Scientist: The target is diadenosine tetraphosphate hydrolase from Candidatus Shapirobacteria, and the site spans an exposed strand and neighbouring helices. The minibinder has 74 residues.

Target: MDDCIFCKIVKGDIPCYKVYEDDKYLGFLDIKPLNIGNSLLIPKDHHHWVYDVPNFGQYFEIAKKIALETKNIVNAEAVSFLTLGYEVPHAHIRIIPRFPNDLHTHGIDTNLIVNQSKEDFVEISAKIFNLLK

Starting binder: QYKTFIFYDKDNPIPVIIEYESLEALKKMIESFVENPIESKFQKGLFRALIEEGEELGMDEKFIKKYKKKLASQ

A model of the two together, with the target as the first chain:
Amino acid sequence: MDDCIFCKIVKGDIPCYKVYEDDKYLGFLDIKPLNIGNSLLIPKDHHHWVYDVPNFGQYFEIAKKIALETKNIVNAEAVSFLTLGYEVPHAHIRIIPRFPNDLHTHGIDTNLIVNQSKEDFVEISAKIFNLLK
Amino acid sequence: QYKTFIFYDKDNPIPVIIEYESLEALKKMIESFVENPIESKFQKGLFRALIEEGEELGMDEKFIKKYKKKLASQ
């Protein structure tokens, strides 16, 4: 899709803080994170919904690998996966670190965006990427 | 619609929330596991959770039986 922001990121037309890449998937930090270290995992091929992605189990297995490294790096107590996302019609798994008393007390609220410094974007993404390389 | 389930990685809970818009979408997710090997306890747990959601929502009994059999063979 020529107007898909995630397709533009896959092509390299829009920069991202990469955390994972292989021939089928790209993982990167969300620039509007719901908690510190929040990332997205997308297929490189354009599929509208996560359930359209071939090998659904592998897709989530890779998300789990990212989640476990992220959890340790940011000292989260847990990680949640969320596939709710109508804003961009390109499949994405939101990989959301969870902290004691975070603002998501009644479930994940996609409007509750936290402040994450550019230094943290660079540091967190580099650490995750190098561990999953 | 969505399904929430919890996996454990050495006592660390991993809540998984999957949104789908129809029973057909849920069916597609379940069917993906037939075409591909199940390579981990996490994938097996995900497969089980999706089958259970389909059964709870009244998905076709022959479909559910088929995939429960696939699950049991893993």
């Amino acid at each position: 899709m020529d107007d898909c922001i995630f397709c533009k990121i896959v092509k390299g037309d829009i920069p991202c803080y990469k955390v994972y890449e292989d021939d089928k998937y790209l993982g990167f930090l969300d620039i509007k994170p719901l908690n510190i270290g929040n990332s997205l995992l997308i297929p490189k091929d354009h599929h509208h919904w996560v359930y359209d992605v071939p090998n659904f189990g592998q897709y989530f297995e890779i998300a789990k690998k990212i989640a476990l490294e992220t959890k340790n790096i940011v000292n989260a107590e847990a990680v949640s996966f969320l596939t709710l996302g109508y804003e961009v019609p390109h499949a994405h798994i939101r990989i959301i670190p969870r902290f004691p008393n975070d603002l998501h007390t009644h479930g994940i609220d996609t409007n509750l965006i936290v402040n994450q410094s550019k230094e943290d974007f660079v540091e967190i993404s580099a650490k995750i990427f190098n561990l999953l390389k | 619609q969505y399904k929430t389930f919890i996996f454990y990685d050495k006592d660390n809970p991993i809540p998984v929330i999957i949104e789908y818009e129809s029973l057909e979408a849920l069916k597609k997710m379940i069917e993906s596991f037939v075409e591909n090997p199940i390579e981990s306890k996490f994938q097996k747990g995900l497969f089980r959770a999706l089958i259970e959601e389909g059964e709870e929502l009244g998905m076709d009994e022959k479909f559910i039986k088929k995939y429960k059999k696939k699950l049991a063979s893993q």

Colleague: All structures and binding effects here are predictions from modelled interfaces, not measurements. Each design is compared with the template, the best binder so far.

Scientist: Is the interaction likely to be reinforced by the binder substitutions Pro13→Gly/Glu21→Pro?

Colleague: Yes, it is predicted to strengthen, and this becomes the template. Position 21 trades a hydrogen bond to target Tyr51 for packing against it, while Gly13 only grazes the target strand. Either substitution could be responsible.

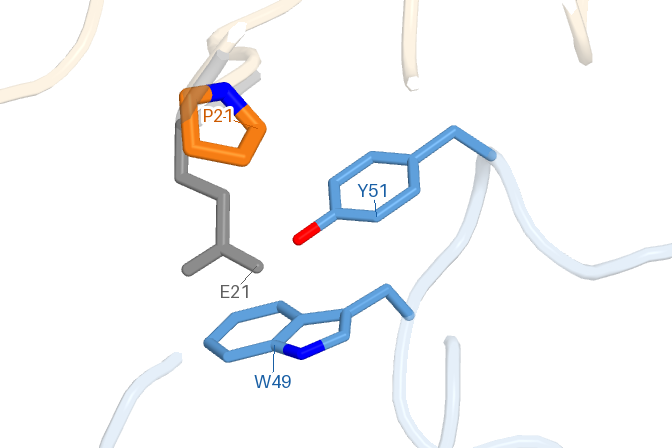
Glu21→Pro beside target Trp49 and Tyr51, with the old side chain gray, the new orange and target residues blue. The close-ups each come from a single predicted structure, whose polar contacts are dashed; the text goes by what most predictions agree on, which may be fewer bonds.

Scientist: True or false: with Phe42→His, the binder holds on as well as the template.

Colleague: False, predicted binding is weaker. Phe42 rests against target Phe60, Glu61 and Lys64, whereas histidine yields no reliable pose. It may be too small and polar for that surface.

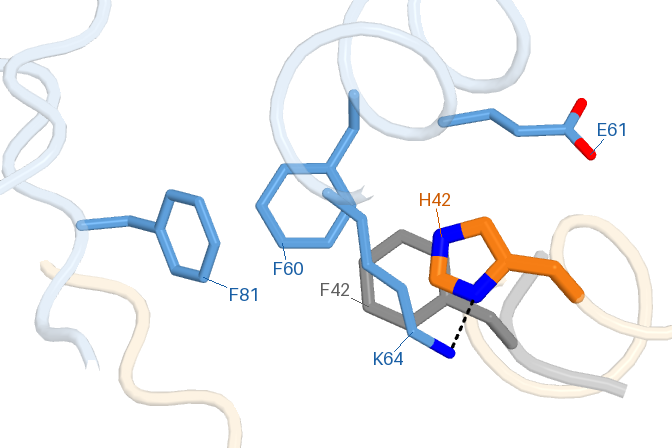
Phe42→His near target Phe60, Glu61, Lys64 and Phe81.

Scientist: What's the verdict on Ile18→Val/Asn36→Gln?

Colleague: Unfavourable, with weaker modelled binding. The shorter valine loses target Phe56 and Phe60, and a backbone bond to target Phe81 disappears. Gln36 touches target Asn55 without the former hydrogen bond, so both substitutions may contribute.

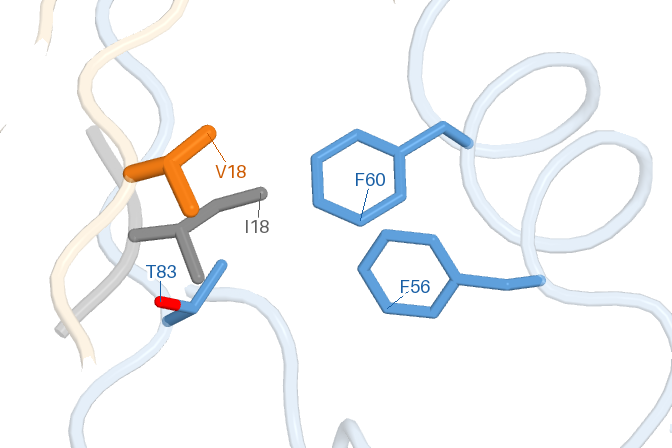
Ile18→Val near target Phe56, Phe60 and Thr83.

Scientist: If we introduce Ser32→Gln/Phe42→Ile, should we expect improvement?

Colleague: No, expect a steep decline, with no dependable pose. Ser32 hydrogen-bonds to the target backbone at Val53, Asn55 and Phe56, where glutamine may not fit. Isoleucine also removes the ring lying against target Phe60.

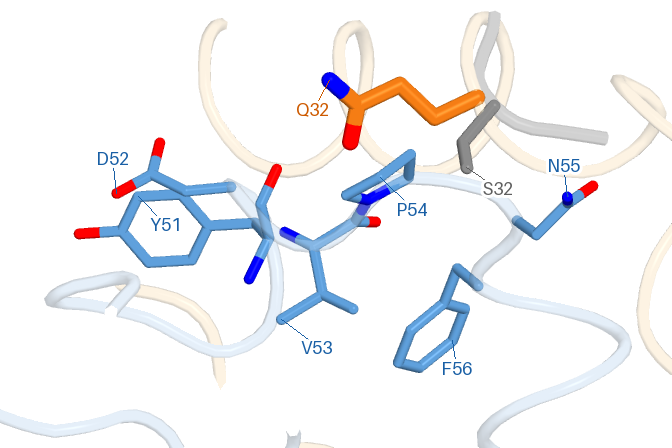
Ser32→Gln near target Val53, Asn55 and Phe56.

Scientist: Is Ile18→Thr/Lys28→Glu likely to reinforce the interaction?

Colleague: No, it is predicted to undermine it. Threonine gives up most of isoleucine's hydrophobic packing. Position 28 exchanges a salt bridge with target Asp52 for probable repulsion between two acids.

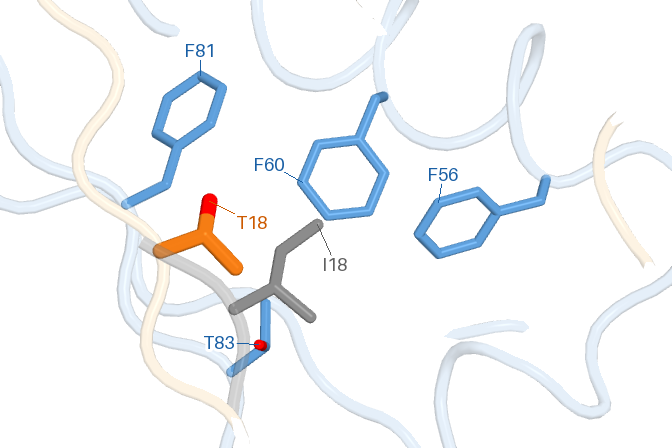
Ile18→Thr near target Phe56, Phe60, Phe81 and Thr83.

Scientist: True or false: Ile18→Gln/Phe33→Tyr leaves binding unchanged.

Colleague: False, computed binding is far weaker, and the pose is uncertain. Both original residues touch target Phe56, so adding polar groups beside that ring may be costly.

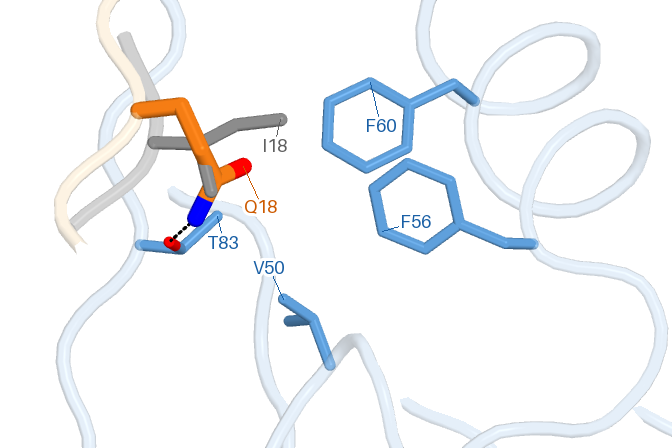
Ile18→Gln near target Phe56, Phe60 and Thr83.

Scientist: What's the verdict on Glu19→Asp/Asn36→Glu?

Colleague: Favourable: predicted binding improves, giving a new template. Asp19 keeps the backbone bond to target Thr83 but loses the hydrogen bond to target Tyr86, and Glu36 releases target Asn55. The benefit may be indirect, since binder Phe33, Glu35 and Gln43 gain contacts with target Gly57, Asn55 and Gln58, respectively.

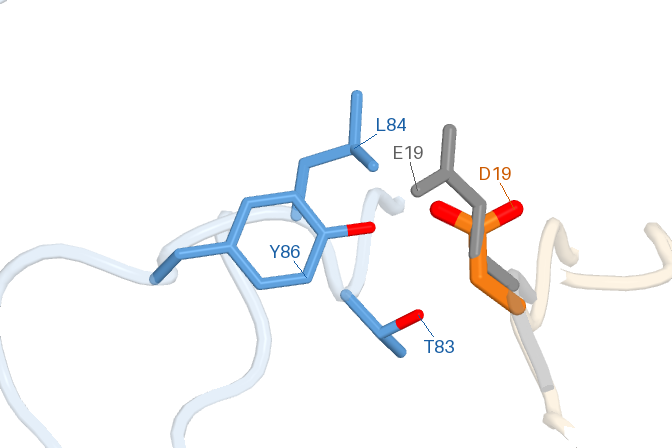
Glu19→Asp near target Thr83, Leu84 and Tyr86.

Scientist: Should we expect Ile18→Gln/Tyr20→Leu to improve the binder?

Colleague: No, expect a large decline. Position 18 loses target Phe56 and Phe60, position 20 loses target Tyr51, and the binder shifts, shedding some strand pairing. The original side chains may help keep the strand aligned.

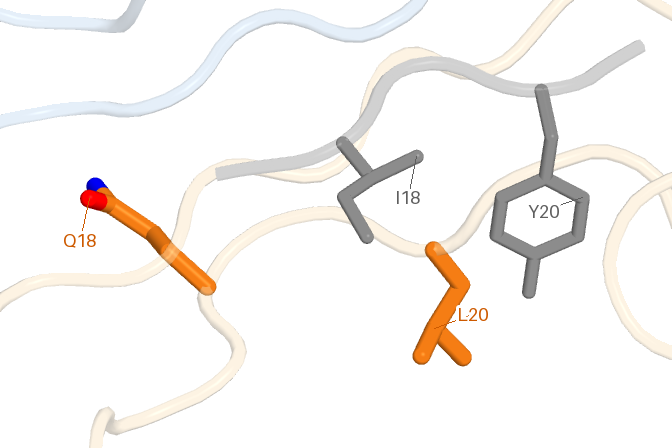
Ile18→Gln/Tyr20→Leu, with the old binder laid onto the new pose.

Scientist: Is the interaction likely to be reinforced by Phe33→His/Phe42→Arg?

Colleague: No, it is severely undermined in the prediction, and no convincing pose emerges. The rings covering target Phe56 and Phe60 give way to polar or charged groups, which presumably suit this hydrophobic patch poorly.

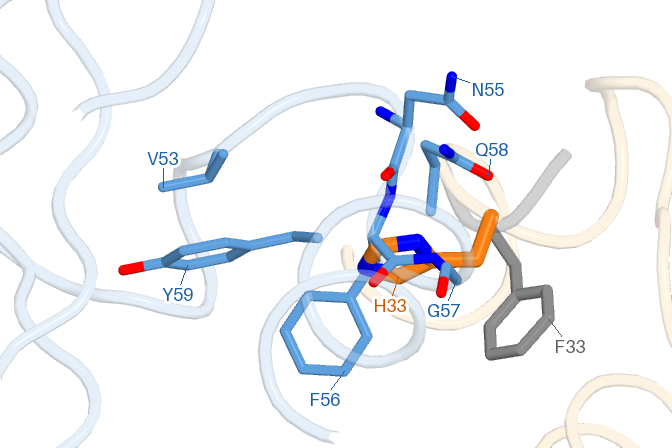
Phe33→His laid onto the earlier pose, near target Phe56 and Gly57.

Scientist: True or false: with Ser40→Thr, binding matches the template's.

Colleague: False, it is expected to bind less well. Threonine retains the hydrogen bond to target Glu61 and adds packing, but binder Ser32 and Phe33 lose backbone-to-backbone bonds, although Ser32 forms others. The extra methyl may disturb how that segment sits.

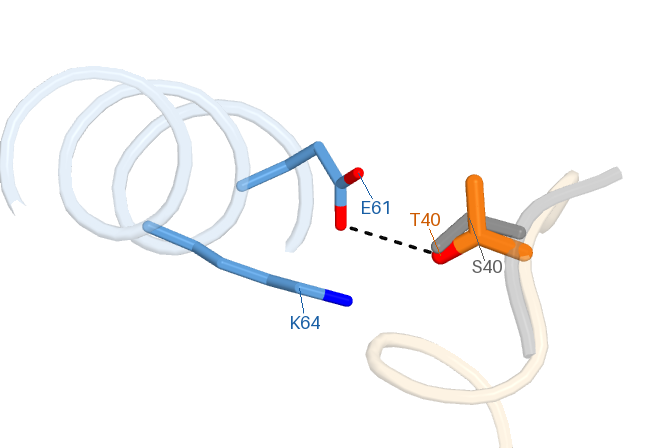
Ser40→Thr near target Glu61 and Lys64.

Scientist: What's the verdict on Ala25→Thr/Val34→Leu?

Colleague: Unfavourable, with much weaker predicted binding. Thr25 still meets target Tyr51, and position 34 loses only a glancing contact with target Asn55. Binder Ser32 and Phe33 again lose backbone bonds, perhaps because the added bulk displaces their helix.

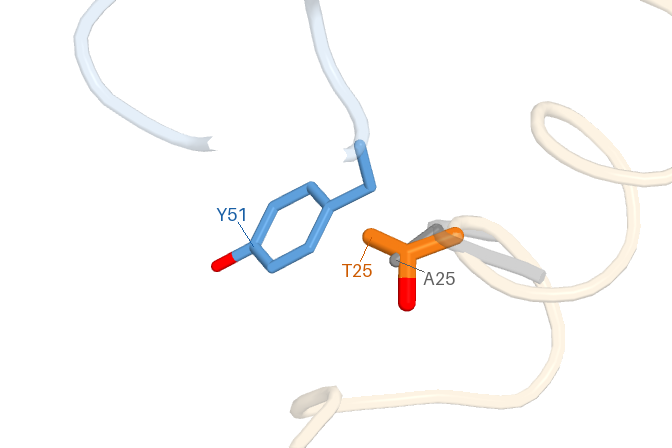
Ala25→Thr beside target Tyr51.

Scientist: If we introduce Ile14→Val/Leu50→Ala, should the binder improve?

Colleague: No, expect a sharp decline. Position 14 moves from target Leu68 and Phe81 to Val79, alanine no longer reaches target Phe56, and backbone pairing with target Phe81 is lost. Shortening both side chains probably leaves the interface underfilled.

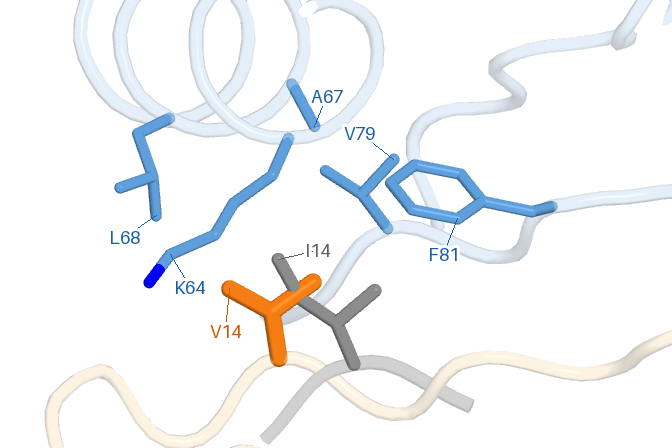
Ile14→Val near target Leu68, Val79 and Phe81.

Scientist: Is Ile14→Val/Phe33→Asn likely to reinforce the interaction?

Colleague: No, modelled binding is far weaker. Without a trustworthy pose, I can only infer that the binder misses Ile14's packing against target Leu68 and Phe81, Phe33's against target Phe56 and Gly57, or both.

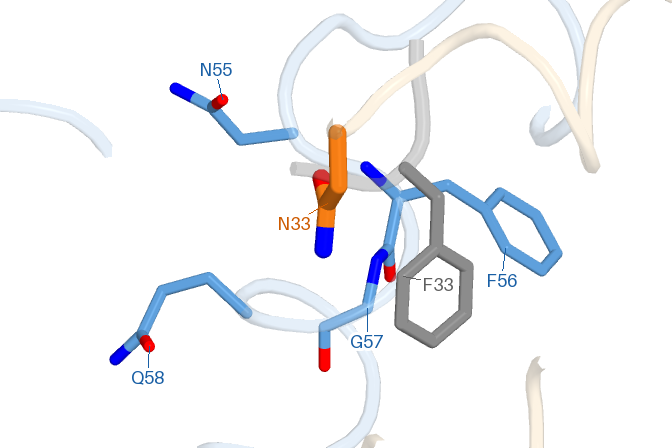
Phe33→Asn near target Asn55, Phe56, Gly57 and Gln58.

Scientist: True or false: with Asp9→Arg/Ile14→Ser, the binder does as well as the template.

Colleague: False, predicted binding falls greatly. Arg9 merely brushes the target. Ser14 hydrogen-bonds to the backbone of target Val79, which apparently cannot replace the hydrophobic contact with target Leu68 and Phe81, though arginine may share the blame.

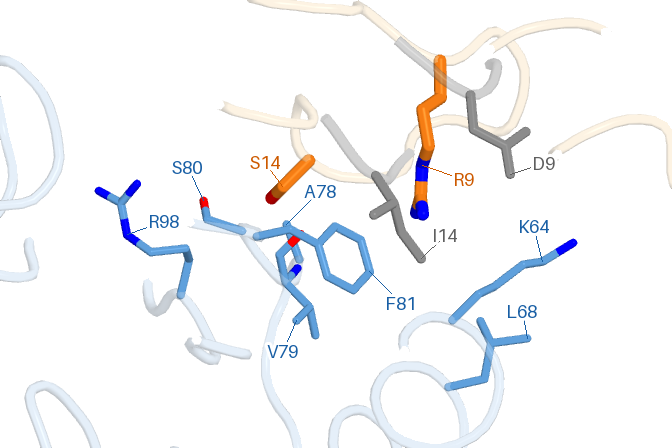
Asp9→Arg/Ile14→Ser near target Lys64, Leu68, Val79 and Phe81.

Scientist: What's the verdict on Asn12→Ser/Leu50→Met?

Colleague: Unfavourable, with weaker computed binding. The two positions keep their respective target partners, Leu68 and Phe56, so their own contacts don't explain it. Losses elsewhere include binder Lys28's salt bridge to target Asp52.

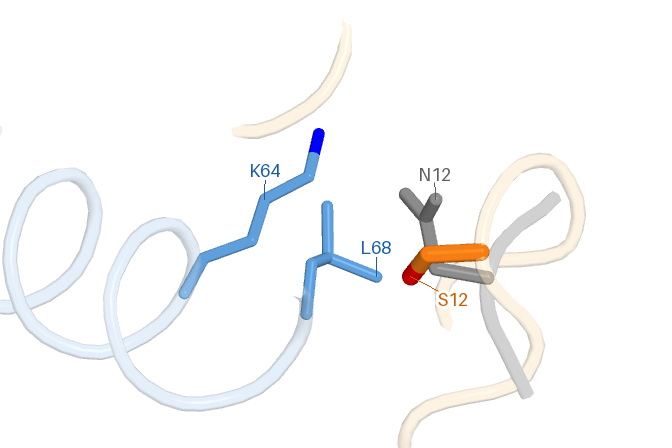
Asn12→Ser near target Lys64 and Leu68.

Scientist: If we introduce Pro15→Glu, should we expect improvement?

Colleague: Yes, expect a large improvement, and this becomes the template. Glu15 keeps the backbone bond to target Phe81, adds one to target Val79 and hydrogen-bonds to target Ser80. Binder Gly13 now pairs with Val79 too. Proline lacks a backbone NH, so supplying one probably extends the pairing between strands.

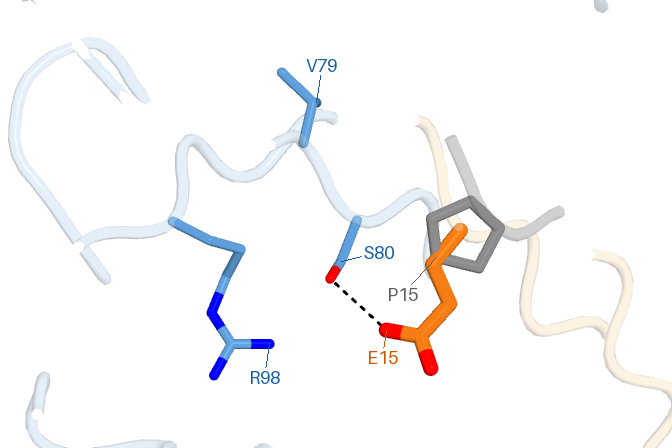
Pro15→Glu near target Val79, Ser80 and Arg98.

Scientist: Is the interaction likely to be reinforced by Asn12→Asp/Ile30→Pro?

Colleague: No, it is predicted to weaken, despite a new salt bridge from Asp12 to target Lys64. Position 30 has no lasting target contact either way, but proline may distort its helix. That would fit binder Phe33 and Glu35 losing hydrogen bonds to the target backbone.

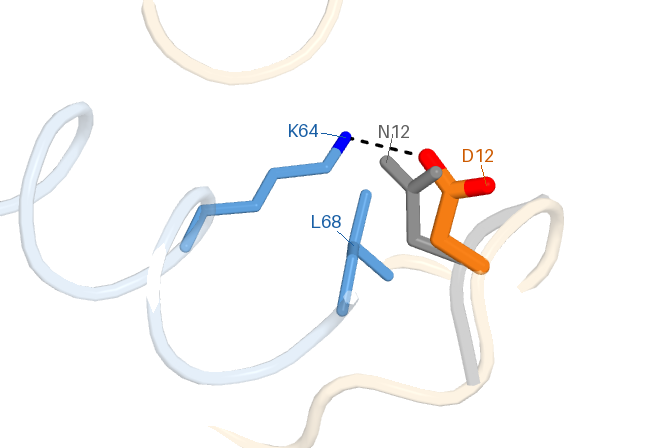
Asn12→Asp near target Lys64 and Leu68.

Scientist: Which design is best overall?

Colleague: The one carrying Pro13→Gly/Pro15→Glu/Glu19→Asp/Glu21→Pro/Asn36→Glu. Its interface is confidently modelled, and its predicted binding is far better than the starting binder's.

Final binder: QYKTFIFYDKDNGIEVIIDYPSLEALKKMIESFVEEPIESKFQKGLFRALIEEGEELGMDEKFIKKYKKKLASQ

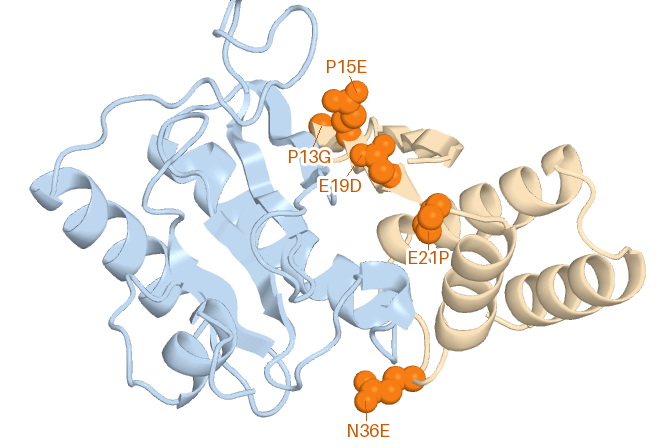
The final complex, with the target pale blue, the binder pale orange and side chains that differ from the start as orange spheres.

Scientist: What does this target want from a binder?

Colleague: The predictions favour a binder strand, positions 13 to 19, that pairs with target Val79, Phe81 and Thr83, with glutamate rather than proline at 15. Beside it, they favour large hydrophobic side chains, namely binder Ile14, Ile18, Phe33, Phe42 and Leu50, covering target Phe56, Phe60 and Phe81. Around that patch, they favour keeping the binder's small Ala25, Ser32 and Ser40, and Lys28 opposite target Asp52.

They argue against shrinking the hydrophobic residues or making them polar, enlarging the small ones, or putting proline inside the first helix. Only positions 15, 40 and 42 are tested alone, so the rest is inferred from paired substitutions.